Our target is a DUF1579 domain-containing protein from Pseudomonadota, and the binder is an antibody Fv, a heavy chain (HC) paired with a light chain (LC). Everything here, structures and outcomes alike, is computed; no assay has tested any of it. Residues are numbered straight along each chain as shown, not by an antibody scheme.

Target: MRVIPEARLSIQPIRTQDDTTPPHSRICADGQPTDTIVAGVVREACVGRDSYYLLFMTEDIPYEEALHIHLLDPGMRRVESAQIGAPYATGSFRSLQLDGSGAVNFEFMGGTTWTVRVWDRPRRHIPFFSDPRGVSRTLRFSSRLQIDGAPVPAPAR

Where does the antibody sit? On the target's N-terminal stretch, M1 to R8, and on nearby strands and loops: A29 to Q32, G48 to Y53, and P74 to M76. The patch mixes charges (R2, R8, R49 against E6, D30, D50) with greasy or flat spots such as V3, P5 and P74.

Starting HC and LC: VH: EVQLVESGGGLVQPGGSLKLSCAASGFLFPFSIIHWVRQASGKGLEWVGRIRSKLTNYATAYAASMRGRLTISRDDSKNTAFLQMNSLKSDDTAMYYCVITDFTDEPQWGQGTLVTVSS VL: DIVMTQSPLSLSVTPGEPASISCRSSQSLLHSKGDTLLEWYLQKPGQSPQPLIYLASRRDSGVPDRFSGSGSGTDFTLKIIRVEAEDAGTYYCMQTYSDVDTFGQGTRLEIK

Computed backbone of the complex, before any changes:
Amino acid sequence: MRVIPEARLSIQPIRTQDDTTPPHSRICADGQPTDTIVAGVVREACVGRDSYYLLFMTEDIPYEEALHIHLLDPGMRRVESAQIGAPYATGSFRSLQLDGSGAVNFEFMGGTTWTVRVWDRPRRHIPFFSDPRGVSRTLRFSSRLQIDGAPVPAPAR
Amino acid sequence: EVQLVESGGGLVQPGGSLKLSCAASGFLFPFSIIHWVRQASGKGLEWVGRIRSKLTNYATAYAASMRGRLTISRDDSKNTAFLQMNSLKSDDTAMYYCVITDFTDEPQWGQGTLVTVSS
Amino acid sequence: DIVMTQSPLSLSVTPGEPASISCRSSQSLLHSKGDTLLEWYLQKPGQSPQPLIYLASRRDSGVPDRFSGSGSGTDFTLKIIRVEAEDAGTYYCMQTYSDVDTFGQGTRLEIK
């Protein structure tokens, strides 16, 4: 697994005059635009392994940061995506680390460590149960994308 | 498992031509970037050129010292890349390596094929 | 083409001692916001080269943490904290900044 430099996979934010369109960007391969559009306008990181990319994007919206995690195939087409929301913390994507097992570790809101893994084949996924608090994605019953982590719990009371 | 096997090396006279092949097995050749690197006996590595994937229109680039004498091509249906060399000189004698810089993984090198340019 | 210059060209090190190899480029390899497009390779005797470091400072998978890369701009260093017998071979830096890649001339590391 390698960190993918911006020279290899970059993004072009797409400006729209329609306030109903979520922030999104076009993926560029070696500076050439592709047909792939993904949510987010700030490229935080990209890692690659075997047959996939993981692209980490934020929306550059003050006080409402969301981290988008996009699984891309070798042709840079979107396979699936998930989002980490942070309603109780402001913060930034940082401390990216690649462990030897193929896990991607990073810090996001709350200073906790989040982990992302990609399975070779889709595995059973139970909506609202298989994901940690703060993760949202399209309803699915199978996924290659596994996300582990937790925000710092609010005090009870 | 990924394997790269170069072939087509051998003895050739100065002024001659030779076509090297790089056969890949195992996976995602159509999305990989293919490089050729050579090494004369007891010398350092010299990058020769590359061909990009279909995603970037098979764009090629060549080392300045090699332009005009080389053509890199590929056949994705056969998972094979080629290096056509023309107007060979004695200082082209080297081991020629095929290298896949997988768009997502660390570079993988073949074992090389020897080209000897001699009278 | 970007010229890559390594020093020293040969180095003999006692096992357990540190080693340091320099690489200098004829122009900056800083491509974008923080990406420095320099790689390090090791070629062990009788073998094809193997990757060690990419983006100037990141270790490739399976590379021991005794290896480290540093530098930006035009001056780069590969360090081995405590050299082991298996580290013997020739080390190359390579730039991927330009459309034409180029290698340094190599540094041979011998173990006493």

I need a binder at least as good as the best design so far, which for now is the start. Does the candidate with F to D at position 103 and D to V at position 105 in HC CDR3, plus L to P at position 55 in LC CDR2, clear that bar? HC F103 packs against the target's Y53 and P74. HC D105 lies along R49 and hydrogen-bonds to the backbone of D50, with its own negative charge near D50's. LC L55 covers V3 and P5.

Result: No, it is predicted to fall far short, and the start stands. The model cannot settle where any of the three new residues sits, so no contact can be read. Losing two greasy side chains at once may contribute, but the edits cannot be separated.

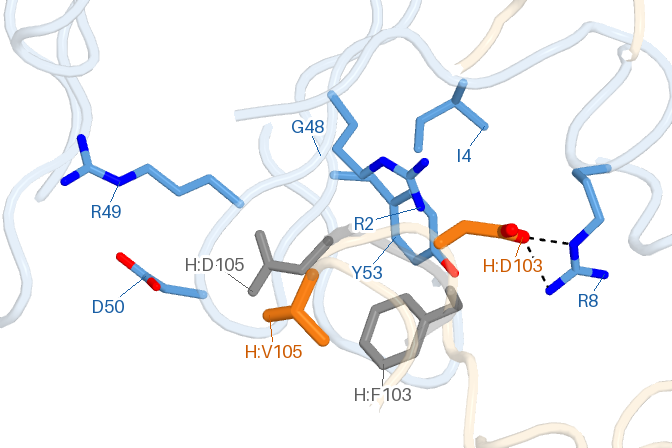
HC F103D and D105V, with the new side chains in orange, the old ones in gray and target residues including R49, D50 and Y53 in blue. The close-ups each come from a single predicted structure, whose polar contacts are dashed; the discussion ignores those that don't recur across predictions.

Compare the next candidate with the best design so far: T to S at position 104 and E to Y at position 106 in HC CDR3, and Y to L at position 97 in LC CDR3. Which is expected to bind more tightly? HC T104 touches G48, R49 and Y53 and hydrogen-bonds with R49 and D50. HC E106 only grazes R2, and LC Y97 has no lasting contact.

Result: Neither; they look equivalent in the prediction, and the edits are not carried forward. S104 still rests on G48 and R49, while Y106 now lies against R2. That new contact may offset what S104 gives up.

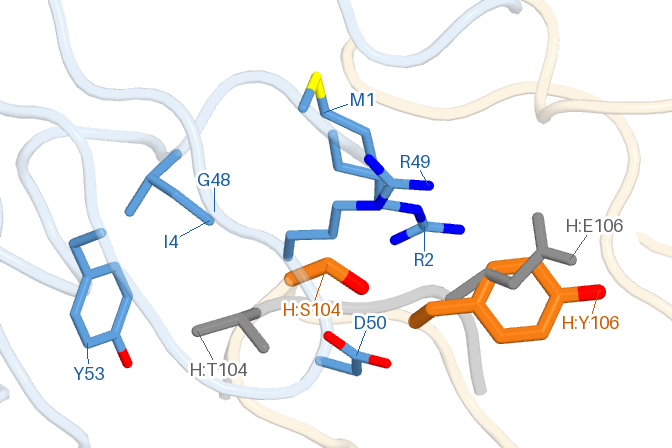
HC T104S and E106Y, near target residues R2, G48, R49 and Y53.

Relative to the best design so far, would D to S at position 105 in HC CDR3 be expected to raise or lower binding? Recall that D105 has both a helpful hydrogen bond to D50's backbone and an awkward negative charge beside D50.

Result: Raise it, most likely, and by a plain margin; S105 is carried forward. The serine makes only slight contact with R2, so the gain does not come from new contacts of its own. Relief from the repulsion between two acids is the likely reason, outweighing the lost hydrogen bond.

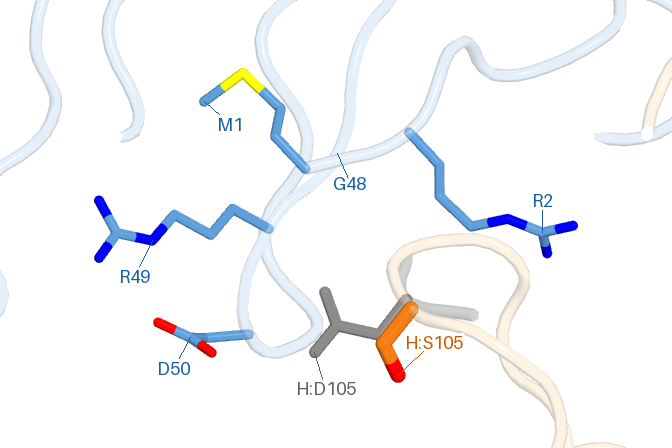
HC D105S, with target residues R2, R49 and D50 nearby.

Would S to K at position 32 in LC CDR1 tighten or loosen the grip on the target? The serine has no steady contact there.

Result: Neither, likely; the prediction is level and the serine stays. K32 comes only lightly near E6, and neighbouring LC L37 loses its packing on P5. An opposite charge at arm's length seems to buy little.

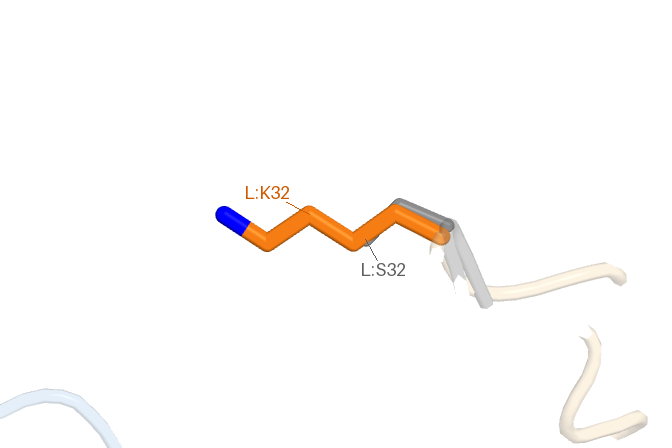
LC S32K, where no target residue is close enough to be drawn.

Characterise the expected binding outcome of three edits together: S to I at position 105 in HC CDR3, L to Q at position 37 in LC CDR1, and Y to G at position 54 in the LC framework. HC S105 grazes R2. LC L37 packs on P5. LC Y54 covers R2 and V3 and hydrogen-bonds to V3's backbone.

Result: Impaired binding, by a plain margin in the prediction, so none is kept. I105 gains a backbone hydrogen bond to R2, but Q37 touches P5 and A7 only lightly and G54 touches nothing steadily. Glycine has no side chain to replace the tyrosine's contacts, a likely part of the loss, though the edits are not isolated.

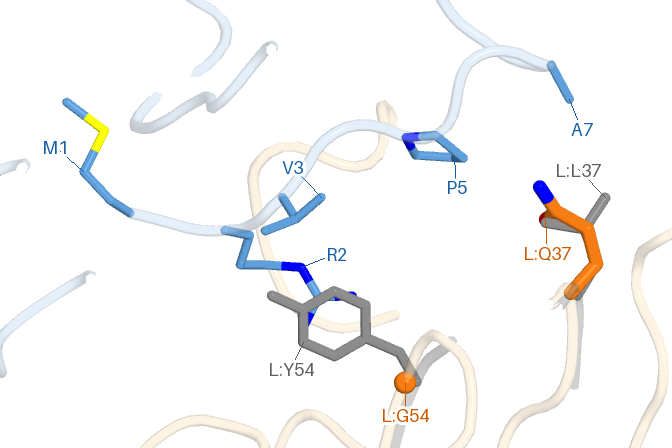
LC Y54G and L37Q, beside target residues R2, V3 and P5.

Do these edits make a better binder: S to K at position 32 in HC CDR1, T to A at position 56 in HC CDR2, and D to E at position 60 in LC CDR2? HC S32 has no steady contact, HC T56 packs on A29 and D30, and LC D60 forms a salt bridge with R2.

Result: Yes, it is predicted to be plainly better, and all three edits are carried forward. K32 just reaches S51, A56 now packs on Q32, and E60 keeps the salt bridge. Nearby, HC N57 gains a hydrogen bond to Q32, and the backbones of HC F31 and D102 gain hydrogen bonds to R8. These added polar contacts may explain the gain, but no single edit can claim it.

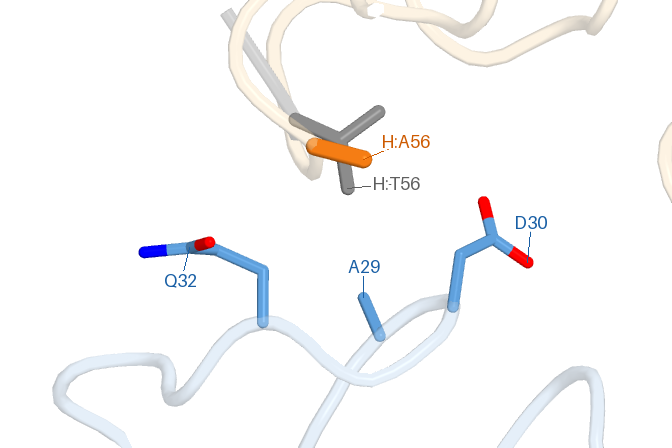
HC T56A, with target residues A29, D30 and Q32.

I need a binder at least as good as the best design so far. Does the candidate with F to M at position 31 in HC CDR1, and T to S at position 104 and E to P at position 106 in HC CDR3, clear that bar? F31 packs on P74 and G75 and its backbone bonds to R8. T104 now touches G48, R49, S51 and Y53, with a hydrogen bond to S51's backbone. E106 grazes R2.

Result: No, it is expected to fall plainly short, and the edits are dropped. M31 keeps its packing but loses the bond to R8; S104 loses S51 and Y53, bonding to R49's backbone instead; P106 packs on R2. The thinner contact around position 104 may matter, but the edits are tangled together.

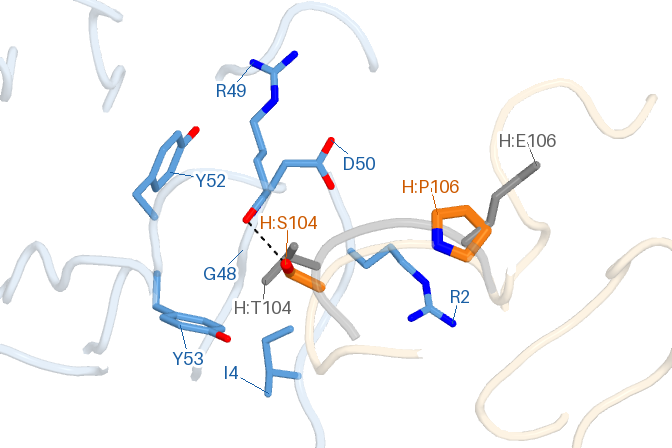
HC T104S and E106P, around target residues R2, G48, R49 and Y53.

Compare the best design so far with the candidate carrying F to E at position 103 in HC CDR3: which is predicted to bind more tightly? The phenylalanine lies on P5 and R8, and its backbone hydrogen-bonds to R2.

Result: Neither; they look equivalent, and F103 stays. E103 keeps all those contacts and adds a salt bridge with R2. The new charge pairing probably balances the loss of an aromatic ring.

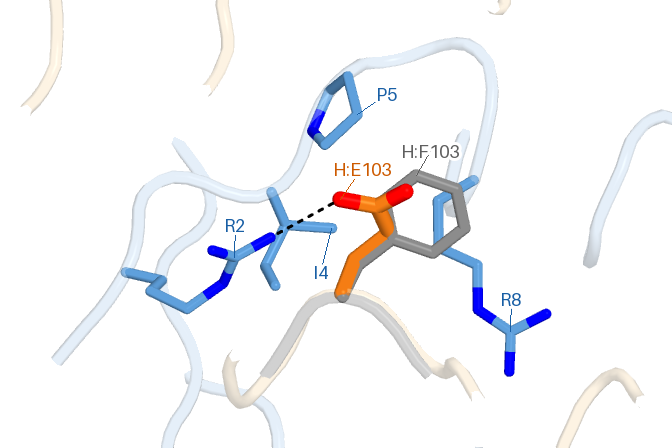
HC F103E, facing target residues R2, P5 and R8.

Relative to the best design so far, would this trio be expected to raise or lower binding: I to F at position 33 in HC CDR1, N to S at position 57 in HC CDR2, and D to M at position 35 in LC CDR1? HC I33 skims R8 and D30, HC N57 hydrogen-bonds to Q32, and LC D35 packs on P5 and bonds to E6's backbone.

Result: Lower it, most likely, by a plain margin; nothing is carried forward. F33 packs more fully on R8 and D30, but S57 only brushes Q32, and M35 keeps P5 without the bond to E6. Lost polar contacts are a reasonable suspect, with the share of each edit unknown.

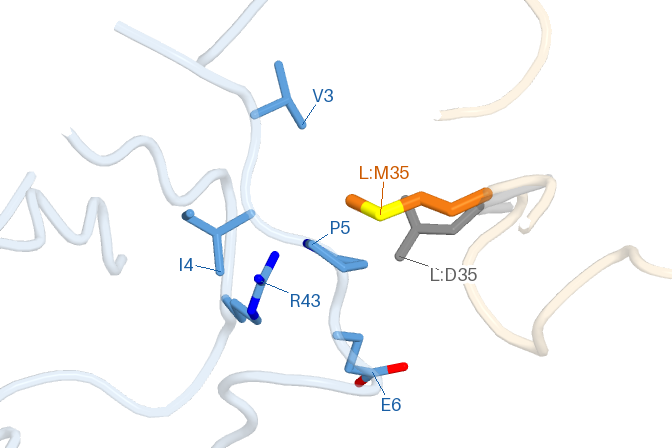
LC D35M, near target residues P5 and E6.

Would D to S at position 102 and F to M at position 103 in HC CDR3, with H to Y at position 31 in LC CDR1, tighten or loosen the grip? HC D102 packs on S51 and hydrogen-bonds to it, while its backbone bonds to R8 and Y53. HC F103 sits on P5 and R8, and LC H31 lightly touches E6 and A7.

Result: Loosen it, by a large margin in the prediction, so the edits are rejected. S102 barely meets R8, whereas M103 packs on I4, R8, Y53 and M76, and Y31 packs on E6 and A7. Since two of the new residues pack well, the hydrogen bonds lost at 102 are the likelier cause, though that is not isolated.

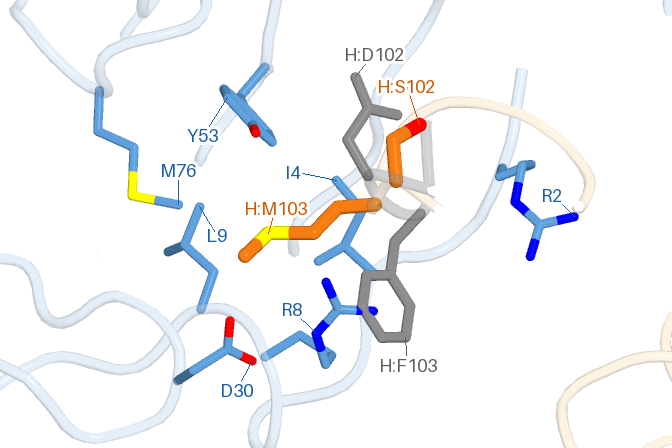
HC F103M and D102S, with target residues R8, Y53 and M76 among those drawn.

Characterise the expected outcome of P to T at position 107 in HC CDR3, where the proline only just reaches R2.

Result: Impaired binding, plainly so in the prediction, and the proline stays. T107 has no steady contact, but so slight a loss hardly explains the drop.

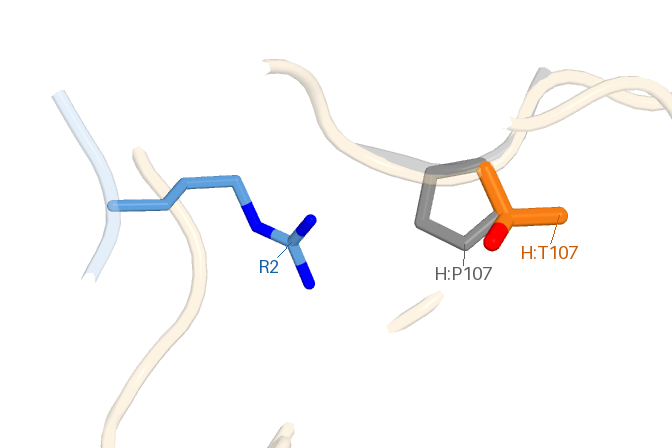
HC P107T, with target residue R2.

Does E to S at position 60 in LC CDR2 make this binder a better one? The glutamate holds R2 in a salt bridge.

Result: No, it is predicted to be no different, and E60 stays. S60 only grazes R2, but HC E106 moves in to form its own salt bridge with it. One acid apparently stands in for another.

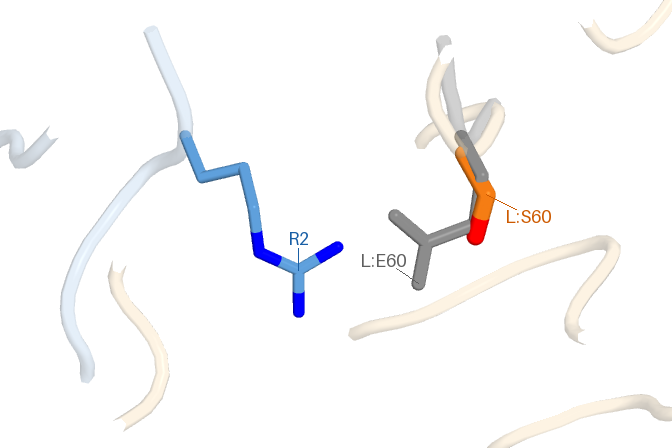
LC E60S, with target residue R2.

I need a binder at least as good as the best design so far. Does D to E at position 35 in LC CDR1 clear that bar? The aspartate packs on P5 and hydrogen-bonds to E6's backbone.

Result: Yes, it is predicted to match it, without surpassing it, so D35 is kept. E35 makes the same contacts, as one might expect from a side chain with the same acidic group.

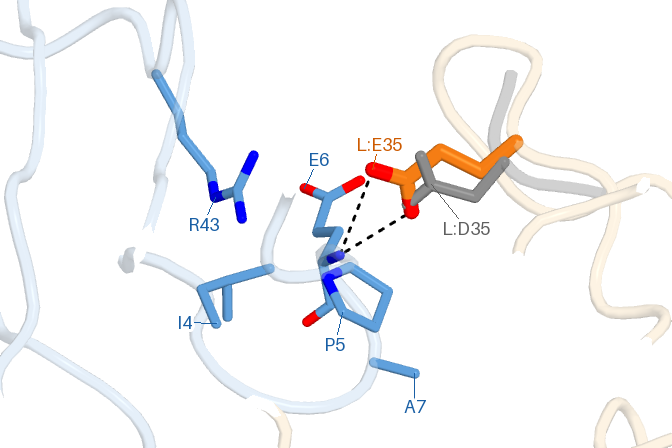
LC D35E, near target residues P5 and E6.

Compare the best design so far with a candidate combining T to M at position 104 and E to Y at position 106 in HC CDR3 with Y to Q at position 54 in the LC framework. Which should bind more tightly? T104 nestles among G48, R49, S51 and Y53 and bonds to S51's backbone, E106 grazes R2, and LC Y54 covers R2 and V3 and bonds to V3's backbone.

Result: The reference does, by a large predicted margin, and the edits are dropped. M104 packs only on R8, Y106 still just grazes R2, and Q54 keeps its hydrogen bond but not its packing. Methionine is bulkier than threonine and cannot replace its hydroxyl, a probable contributor among three joined edits.

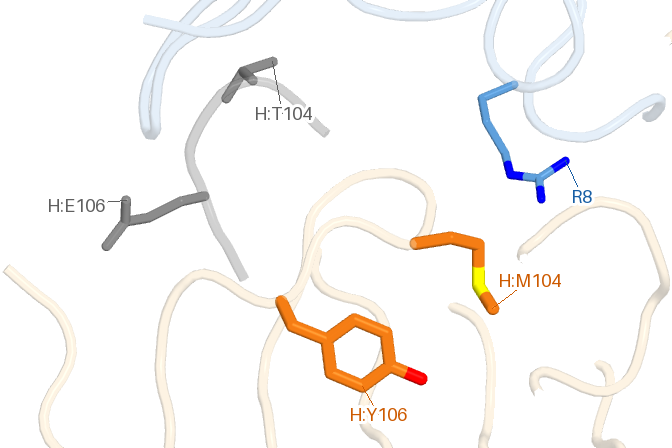
HC T104M and E106Y, with the old binder laid onto the new pose and target residue R8 drawn.

Relative to the best design so far, would T to A at position 104 in HC CDR3, made alone, be expected to raise or lower binding? The same four contacts and the hydrogen bond to S51's backbone are at stake.

Result: Lower it, most likely, by a plain margin; T104 remains. A104 still touches G48, R49 and Y53 but loses S51, and HC D102 also loses its hydrogen bonds to S51 and R8. Alanine has no hydroxyl, which probably accounts for the missing bond at 104.

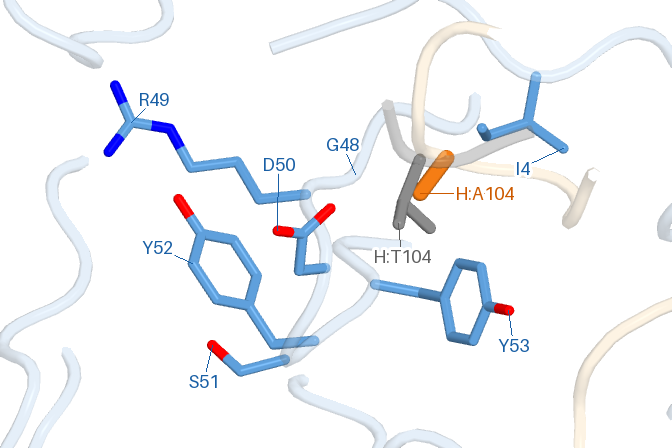
HC T104A, among target residues G48, R49, S51 and Y53.

Would R to S at position 58 in LC CDR2 tighten or loosen the grip on the target? The arginine packs on V3.

Result: Neither, likely; the prediction is level, and R58 stays. S58 makes no steady contact, so the arginine's packing on V3 seems to contribute little.

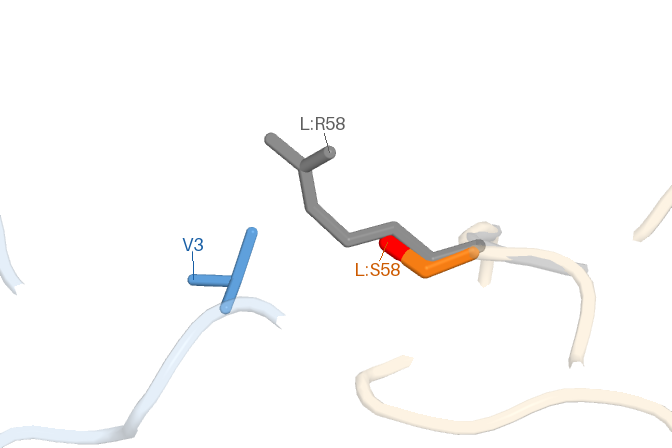
LC R58S, with target residue V3.

The best design overall therefore carries S32K, T56A and D105S in HC and D60E in LC, and is predicted to bind far better than the start.

Final HC and LC: VH: EVQLVESGGGLVQPGGSLKLSCAASGFLFPFKIIHWVRQASGKGLEWVGRIRSKLANYATAYAASMRGRLTISRDDSKNTAFLQMNSLKSDDTAMYYCVITDFTSEPQWGQGTLVTVSS VL: DIVMTQSPLSLSVTPGEPASISCRSSQSLLHSKGDTLLEWYLQKPGQSPQPLIYLASRRESGVPDRFSGSGSGTDFTLKIIRVEAEDAGTYYCMQTYSDVDTFGQGTRLEIK

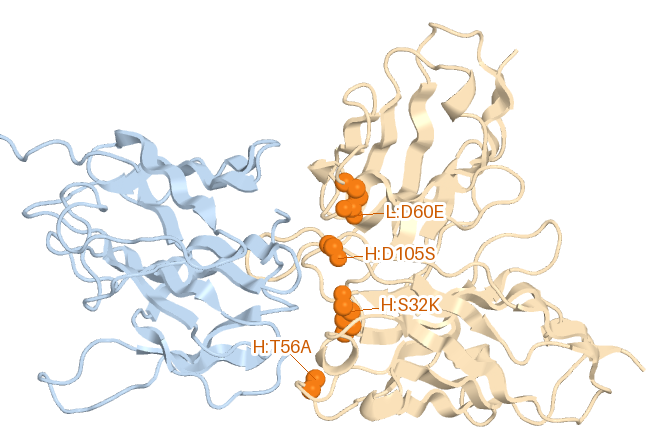
The whole final complex, with the target in pale blue, the binder in pale orange and the side chains that differ from the start as orange spheres.

So what does this target want from a binder? The predictions favor a HC CDR3 that fits closely around G48 to Y53. Position 104 wants a small side chain with a hydroxyl: threonine serves best, alanine alone is worse, and serine is level in one combination but part of a worse one in another. Position 105 favors serine over aspartate, so avoid an acid beside D50; valine and isoleucine appear only in losing combinations, which leaves them unsettled. Keep D102, whose hydrogen bonds reach S51, R8 and Y53, though its replacement was never tried alone. Keep P107 too, even if its contacts do not say why.

Around R2, acids are welcome: glutamate at HC 103 matches phenylalanine, and LC E60 can be lost when HC E106 takes over. At LC 35, either acid holds P5 and E6's backbone. LC Y54 looks worth keeping for R2 and V3, since glycine and glutamine both occur in losing sets, but neither was isolated. In HC CDR2, R52 pairs with D30 and N57 with Q32, sensible contacts to preserve though not proven essential. LC 58 and LC 32 look freer, since changing either leaves the prediction level.